The target is a transcriptional regulator from the Bacteroidota/Chlorobiota group, possibly just one domain of it: MRLKKFNIEYGKTIFKSFSDVSRIRILNILSKKKEVSISDLEMILNFTQTKTSRHIYYLKNSGLLNSKNEDQFIFYSLREEALDIIDQIFEFLDKDDQLKKDLETYDTMYSNRELAKNKIELKTWK

The starting design is a 64-residue minibinder: RRRPLTIEERAIFLELLRPVAYGEDDDDDDGDDDDGEEARPLVRRAYRGLRRRYERLVEAERRQ

Co-folded model of the target and the binder:
């Protein structure tokens, strides 16, 4: 069972991640979306690179994130153990205006990126 | 998908979330970069929602 494997220290680490609003905004995106890069977070949240990297590395060093390389980018996602817990918290924050706006911004950016990616592929044939 | 948390698991969850929600002001977050004080209202909202659901589940179990 999830909480039988739940280490009290791991739980404290997860909840301490919620002590900073910038991290809450990052965690909201990660809980609702499959994955995100640091550069995407910068644009969605209007954070500097330094601020975004610091919080992502906090979460990664806390053992909450997986990373993967795709093409030229590093994408971060929540580990399943952390997602199971963090989802429960965000269920009660779905009405927050800033968190909703952050998710809408992600969706807009993703849609625009798909359109631009298709146009770039056509132009770079051969 | 994910199974719901048991009543015991929810109680542990609330105990771990409470210090973050209500600001046990003696912590090491003084080194945070900017926004720690604004996080508490959001965490309190989540805490109260989780607590209300827990209390409803406990009550429902007693009724069965």

The site is mostly helical. It includes the target's nonpolar F15, F18, V21, I24, I85, I89, F92 and L93, along with acidic D84, E91 and D96 and basic R23, K51 and R54. The binder meets it with two helices and their adjoining loops. Every structure and binding effect described here comes from computation, not from measurement in a lab.

## Round 1: R53K

How would R53K change the predicted interaction with the target?

Result: It likely wouldn't change it.

On the binder's second helix, R53 forms a salt bridge with target E91 and lies against target F92. Lysine, also long and positive, does both jobs. A few contacts elsewhere drop away with no evident cost, and the starting design stays.

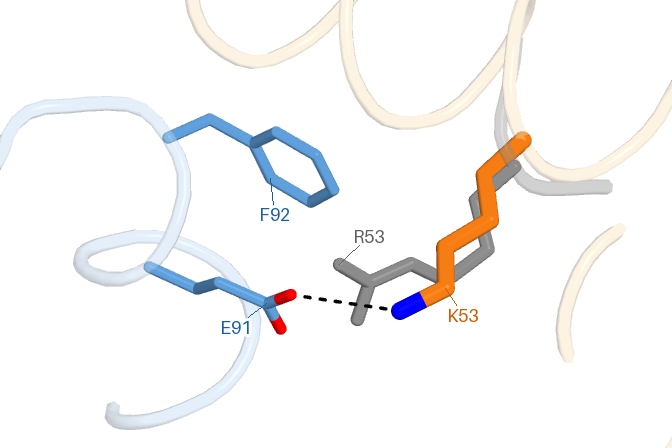
R53K beside target E91 and F92, with the old side chain in gray, the new one in orange and target residues in blue. The close-ups each come from a single predicted structure, whose polar contacts are dashed; the description keeps to bonds found in a majority of the models.

## Round 2: G31A/L50I

Is predicted binding lost with G31A/L50I?

Result: No, it's gained.

Loop position 31 has no lasting target contact as glycine or alanine. In the second helix, I50 rests on target F92 just as leucine did, while binder A46 newly reaches target I89. Alanine may stiffen the loop, or isoleucine may adjust the packing, but their effects can't be separated. This becomes the best design so far.

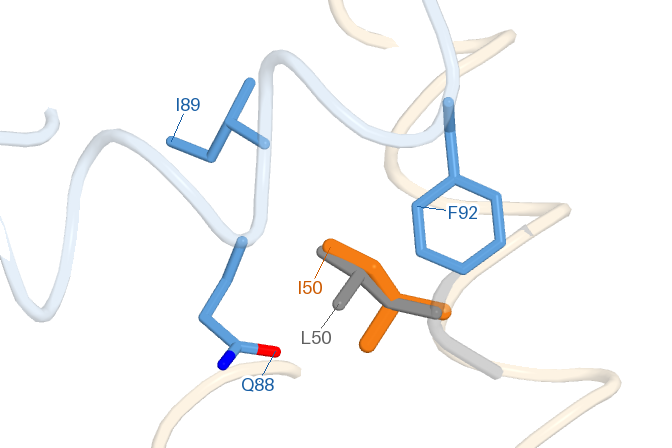
L50I with target Q88, I89 and F92.

## Round 3: R2N/F13T/L16I

True or false: relative to the best design so far, R2N/F13T/L16I is predicted to favor binding.

Result: False; it is expected to disfavor binding strongly.

The binder's loop residue R2 hydrogen-bonds to the backbone of target D84, whereas asparagine holds no steady contact. In the first helix, T13 keeps target I85 and I89 and hydrogen-bonds to Q88, but gives up phenylalanine's contact with target F15. I16 shifts from target I8 and K12 toward F6, G11 and I14. Losing the aromatic ring is one plausible cause among several, and none of the three is kept.

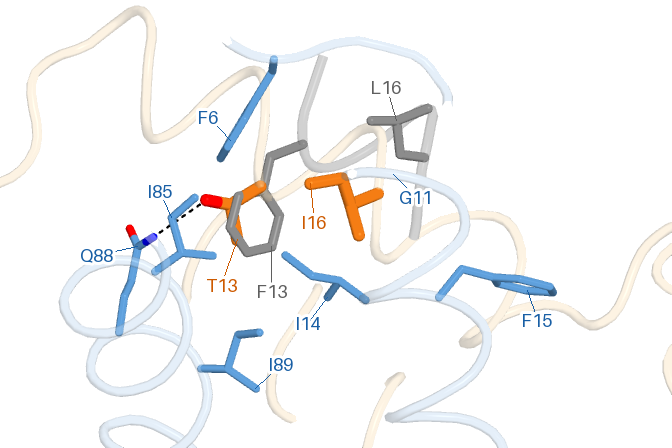
F13T and L16I among target F6, G11, I14, F15, I85, Q88 and I89.

## Round 4: R3L/A46D

Will the target be bound less tightly in the model after R3L/A46D?

Result: Yes, far less tightly.

The variant has no reliable predicted placement and is set aside. Binder R3, in a loop, had no stable contact to lose, but A46 sits in the second helix against target I89 and L93. Putting a charge against those oily side chains is the likelier problem.

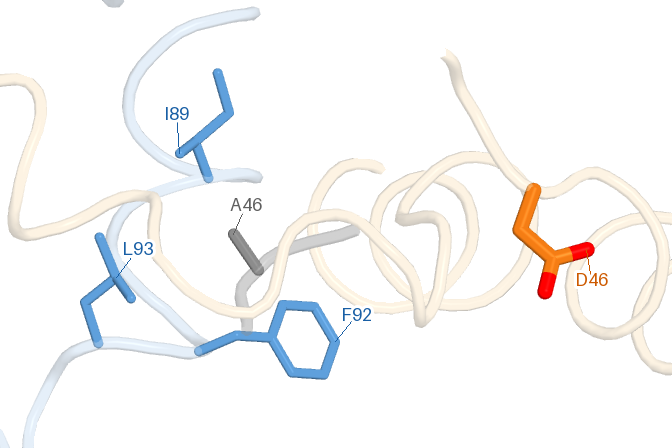
A46D overlaid on the earlier design's pose, near target I89, F92 and L93.

## Round 5: L5M/L42V

What does L5M/L42V do to predicted affinity?

Result: It leaves it about the same.

In the binder's opening loop, M5 lies on target Q88 as leucine did. In the second helix, V42 keeps target I24 and trades D96 for L93. Both positions stay nonpolar, which may explain the tolerance. Neither substitution is carried forward.

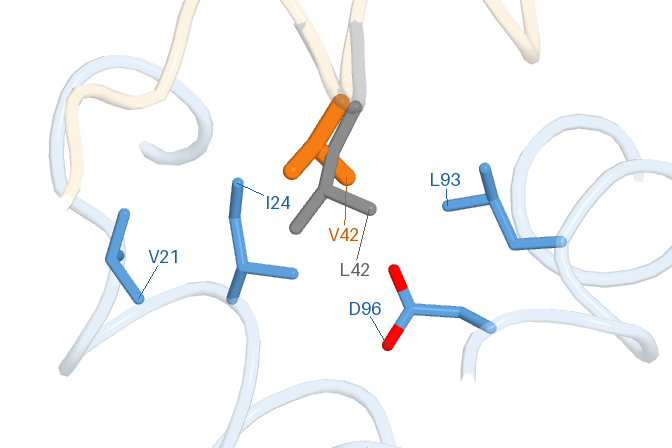
L42V with target V21, I24, L93 and D96.

## Round 6: A46E

Does A46E help, hurt or make no difference to computed binding?

Result: It hurts badly.

Again the complex can't be modelled with confidence, and this time position 46 alone is responsible. Alanine's methyl group fits against target I89 and L93, where glutamate probably brings both too much bulk and a charge that is costly to bury. A46 stays.

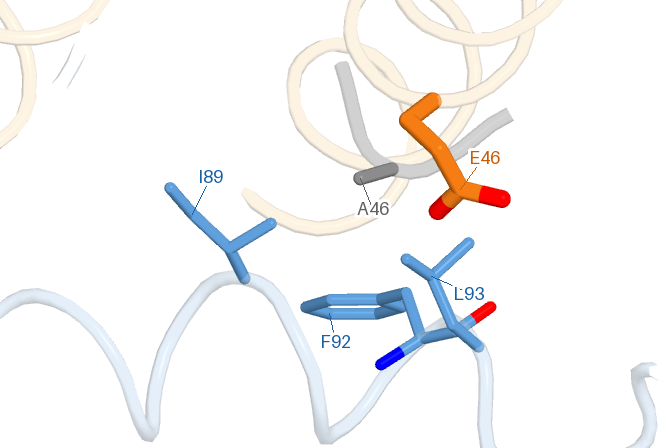
A46E overlaid on the earlier design's pose, near target I89, F92 and L93.

## Round 7: E9G/L42M

How would E9G/L42M change the modelled interaction?

Result: It would weaken it.

Binder position 9 only grazes the target before and after, but glycine could loosen the first helix. M42 keeps target I24 and reaches L99 instead of D96, while binder A46 loses target I89. Either a floppier helix or a poorer fit at 42 could be to blame, and the pair is dropped.

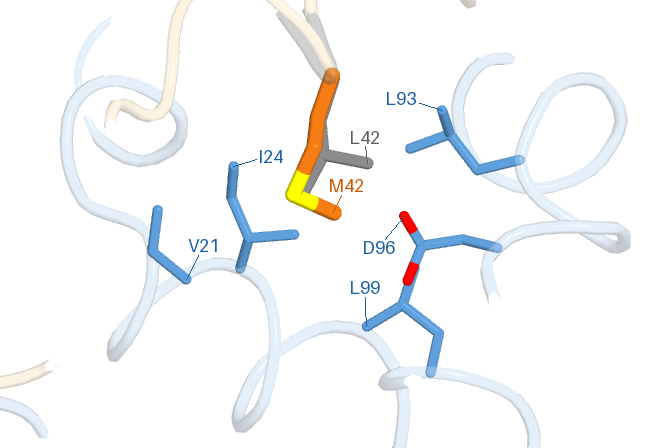
L42M with target V21, I24, L93, D96 and L99.

## Round 8: L5F/E37A/R45L

Is binding expected to be lost with L5F/E37A/R45L?

Result: No, it's preserved.

The binder's F5 spreads across target D84, I85 and Q88, where leucine touched only Q88. In the second helix, L45 retains target L93 but cannot make arginine's salt bridge to target D96. Position 37 has no steady contact either way. A gain and a loss may be cancelling, and the best design so far stands.

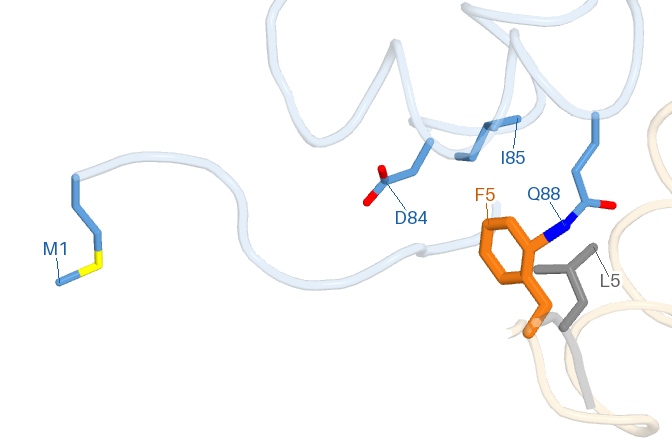
L5F with target M1, D84, I85 and Q88.

## Round 9: A39M

True or false: A39M would favor binding in the prediction.

Result: False; it would disfavor it heavily.

Binder A39, in the second helix, nestles against target S19, D20 and V21. With methionine there, no trustworthy binding arrangement emerges. The helix seems to come too close to the target for a long side chain, so alanine remains.

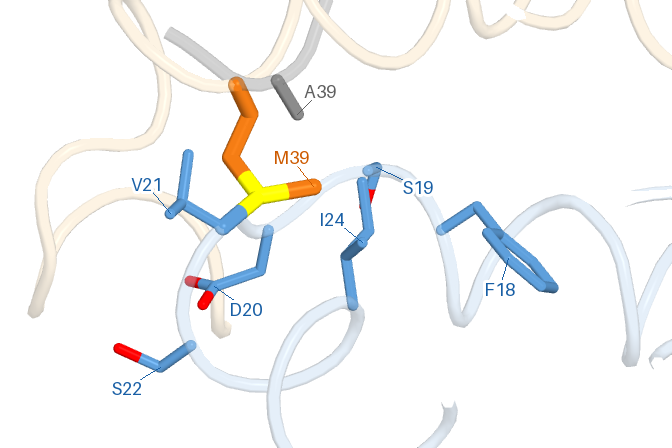
A39M beside target F18, S19, D20, V21, S22 and I24.

## Round 10: E37F/R53K

Will the target be bound less tightly, by prediction, after E37F/R53K?

Result: Yes, less tightly.

The binder's F37 touches target V21, where glutamate had no regular partner, and K53 keeps target E91 and F92. Binder A46 loses target I89. Since R53K was neutral in round 1, suspicion falls on E37F, though the contacts offer no clear reason. Both are discarded.

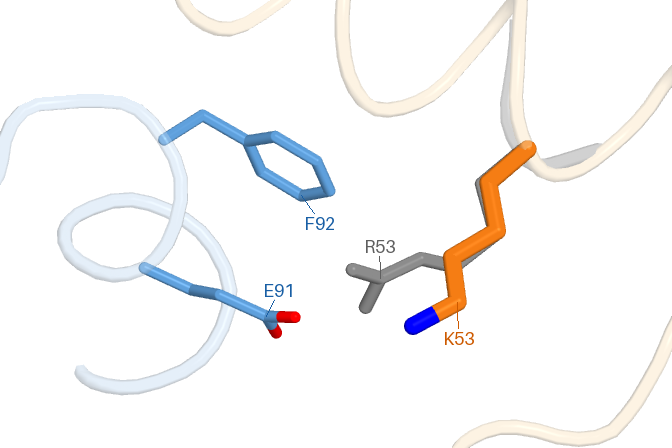
R53K with target E91 and F92.

## Round 11: I12T/L42S

What does I12T/L42S do to computed affinity?

Result: It lowers it sharply.

The model no longer settles on a convincing complex. Binder I12, in the first helix, only brushed target I8, while L42 lay against target I24 and D96. Small, polar serine probably leaves I24 poorly covered, although threonine could also weaken the first helix. Neither is retained.

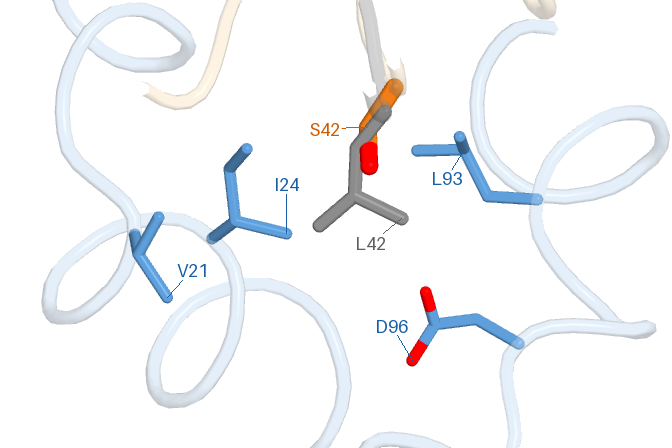
L42S with target V21, I24, L93 and D96.

## Round 12: G36R

How does G36R rate for predicted binding: helps, hurts or neutral?

Result: It helps.

Glycine at this spot in the second helix had no steady contact, and arginine merely skims target S19. Binder L42 gains target L93, while F13 and A46 both lose target I89, so contacts hardly explain the gain. Arginine may steady the helix, since it favors that shape more than glycine does and has acidic binder neighbors. G36R joins G31A/L50I in the best design so far.

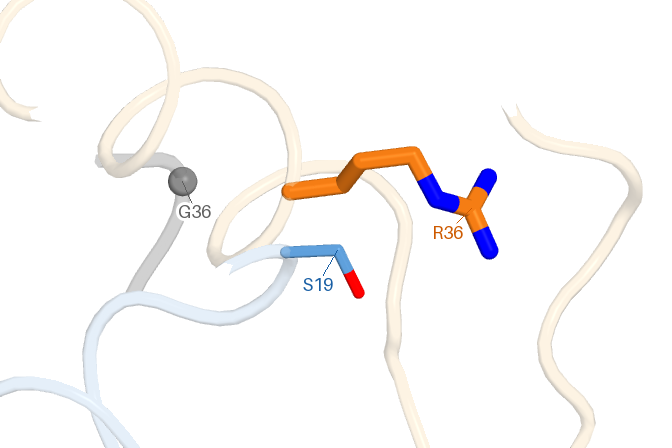
G36R near target S19, with the old binder overlaid on the new pose.

## Round 13: R3H/L16V/D28E

How would R3H/L16V/D28E change the computed interaction?

Result: It would weaken it.

The binder's H3 gains a backbone hydrogen bond with target Q88, and V16 keeps leucine's partners while adding target I8. In the central loop, however, E28 loses aspartate's salt bridge to target R23, and binder R45 loses its bridge to target D96. Those losses may outweigh the gains, or valine may suit the helix less well. The set is not kept.

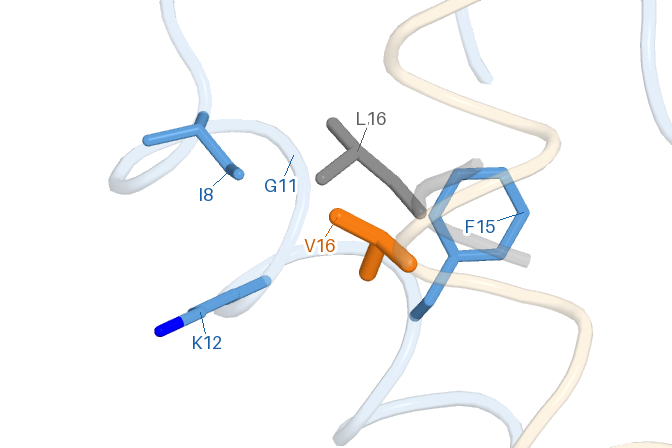
L16V with target I8, G11, K12 and F15.

## Round 14: I12K/L17Q/A46R

Is modelled binding lost with I12K/L17Q/A46R?

Result: Yes, it declines steeply.

No dependable pose is found. Three nonpolar binder residues turn polar at once: I12 lay on target L3, L17 on target F15 and A46 on target L93. The blame can't be divided, but position 46 has now fared poorly with either charge, suggesting it needs to be small and nonpolar. All three are left behind.

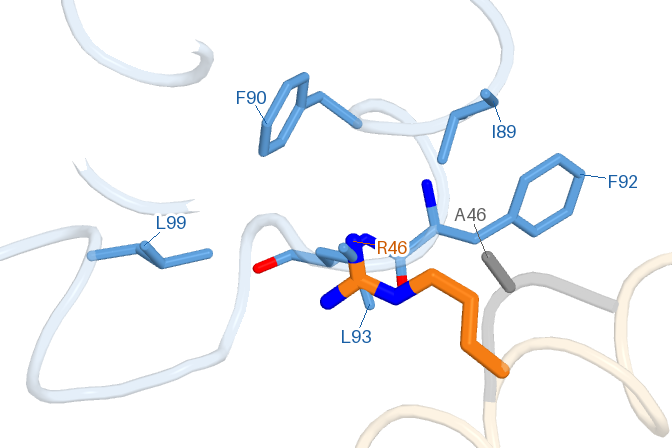
A46R overlaid on the earlier design's pose, near target I89, F90, F92, L93 and L99.

## Round 15: L42I

True or false: L42I is expected to favor binding.

Result: False; predicted binding is essentially unaffected.

The binder's I42 keeps target I24 and L93 and lets go of D96. As with valine in round 5, covering the two nonpolar residues appears to be enough. Leucine stays.

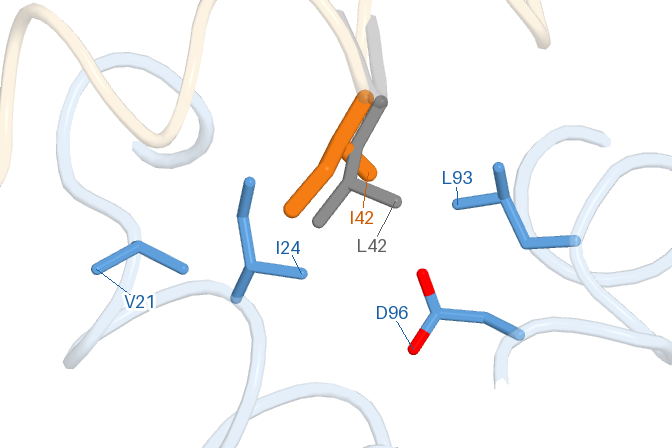
L42I with target V21, I24, L93 and D96.

## Round 16: L5F/R48E/I50L

Will the target be bound less tightly in the model after L5F/R48E/I50L?

Result: No, more tightly.

The binder's F5 again extends from target Q88 to D84 and I85. Position 48, in the second helix, has no steady contact before or after, and the restored L50 still rests on target F92. Binder A46 regains target I89, while R45 loses its salt bridge to target D96. The broader aromatic contact is a plausible contributor, but it brought no net gain with different companions in round 8. All three are kept.

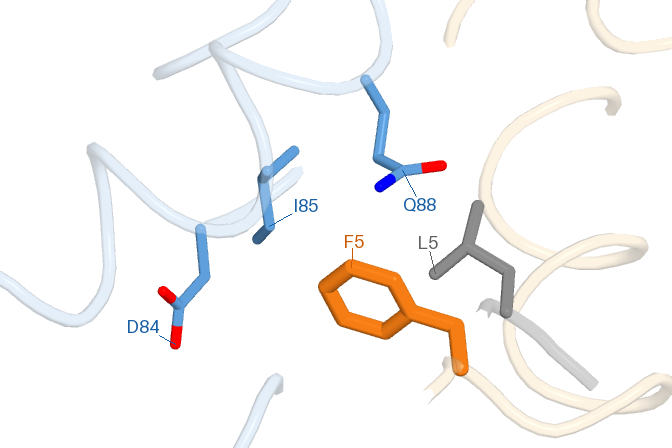
L5F with target D84, I85 and Q88.

## What the target wants

The best design overall carries L5F/G31A/G36R/R48E, and its predicted binding is far better than the starting design's: RRRPFTIEERAIFLELLRPVAYGEDDDDDDADDDDREEARPLVRRAYEGLRRRYERLVEAERRQ

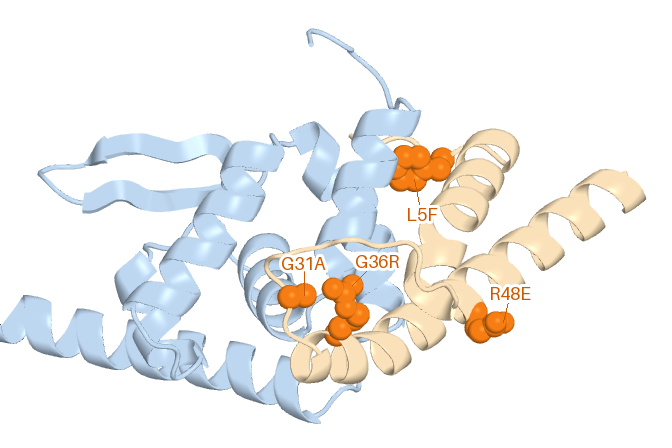
The final complex, with the target in pale blue, the binder in pale orange and side chains that differ from the start as orange spheres.

The predictions favor nonpolar coverage from both helices. The binder's F13, L16, L17 and V20 gather around target F15, and nearby F5 covers target I85 and Q88. In the second helix, position 42 does well with leucine, isoleucine or valine against target I24 and L93, and position 50 with leucine or isoleucine against target F92. Small alanines are favored at 39, facing target S19 to V21, and at 46, facing target I89 and L93.

Charged residues complete the modelled interface: binder R2 pairs with target D84, D28 with target R23, D35 with target K51, and R53 with target E91, where lysine also serves. The bridge from binder R45 to target D96 appears dispensable. Replacing glycine is favored at 36, and perhaps at 31, despite little direct contact.

The predictions argue most clearly against bulk at binder position 39 and large or charged side chains at 46. With less certainty, because those substitutions came in groups, they also discourage polar residues at 12, 13, 17 and 42.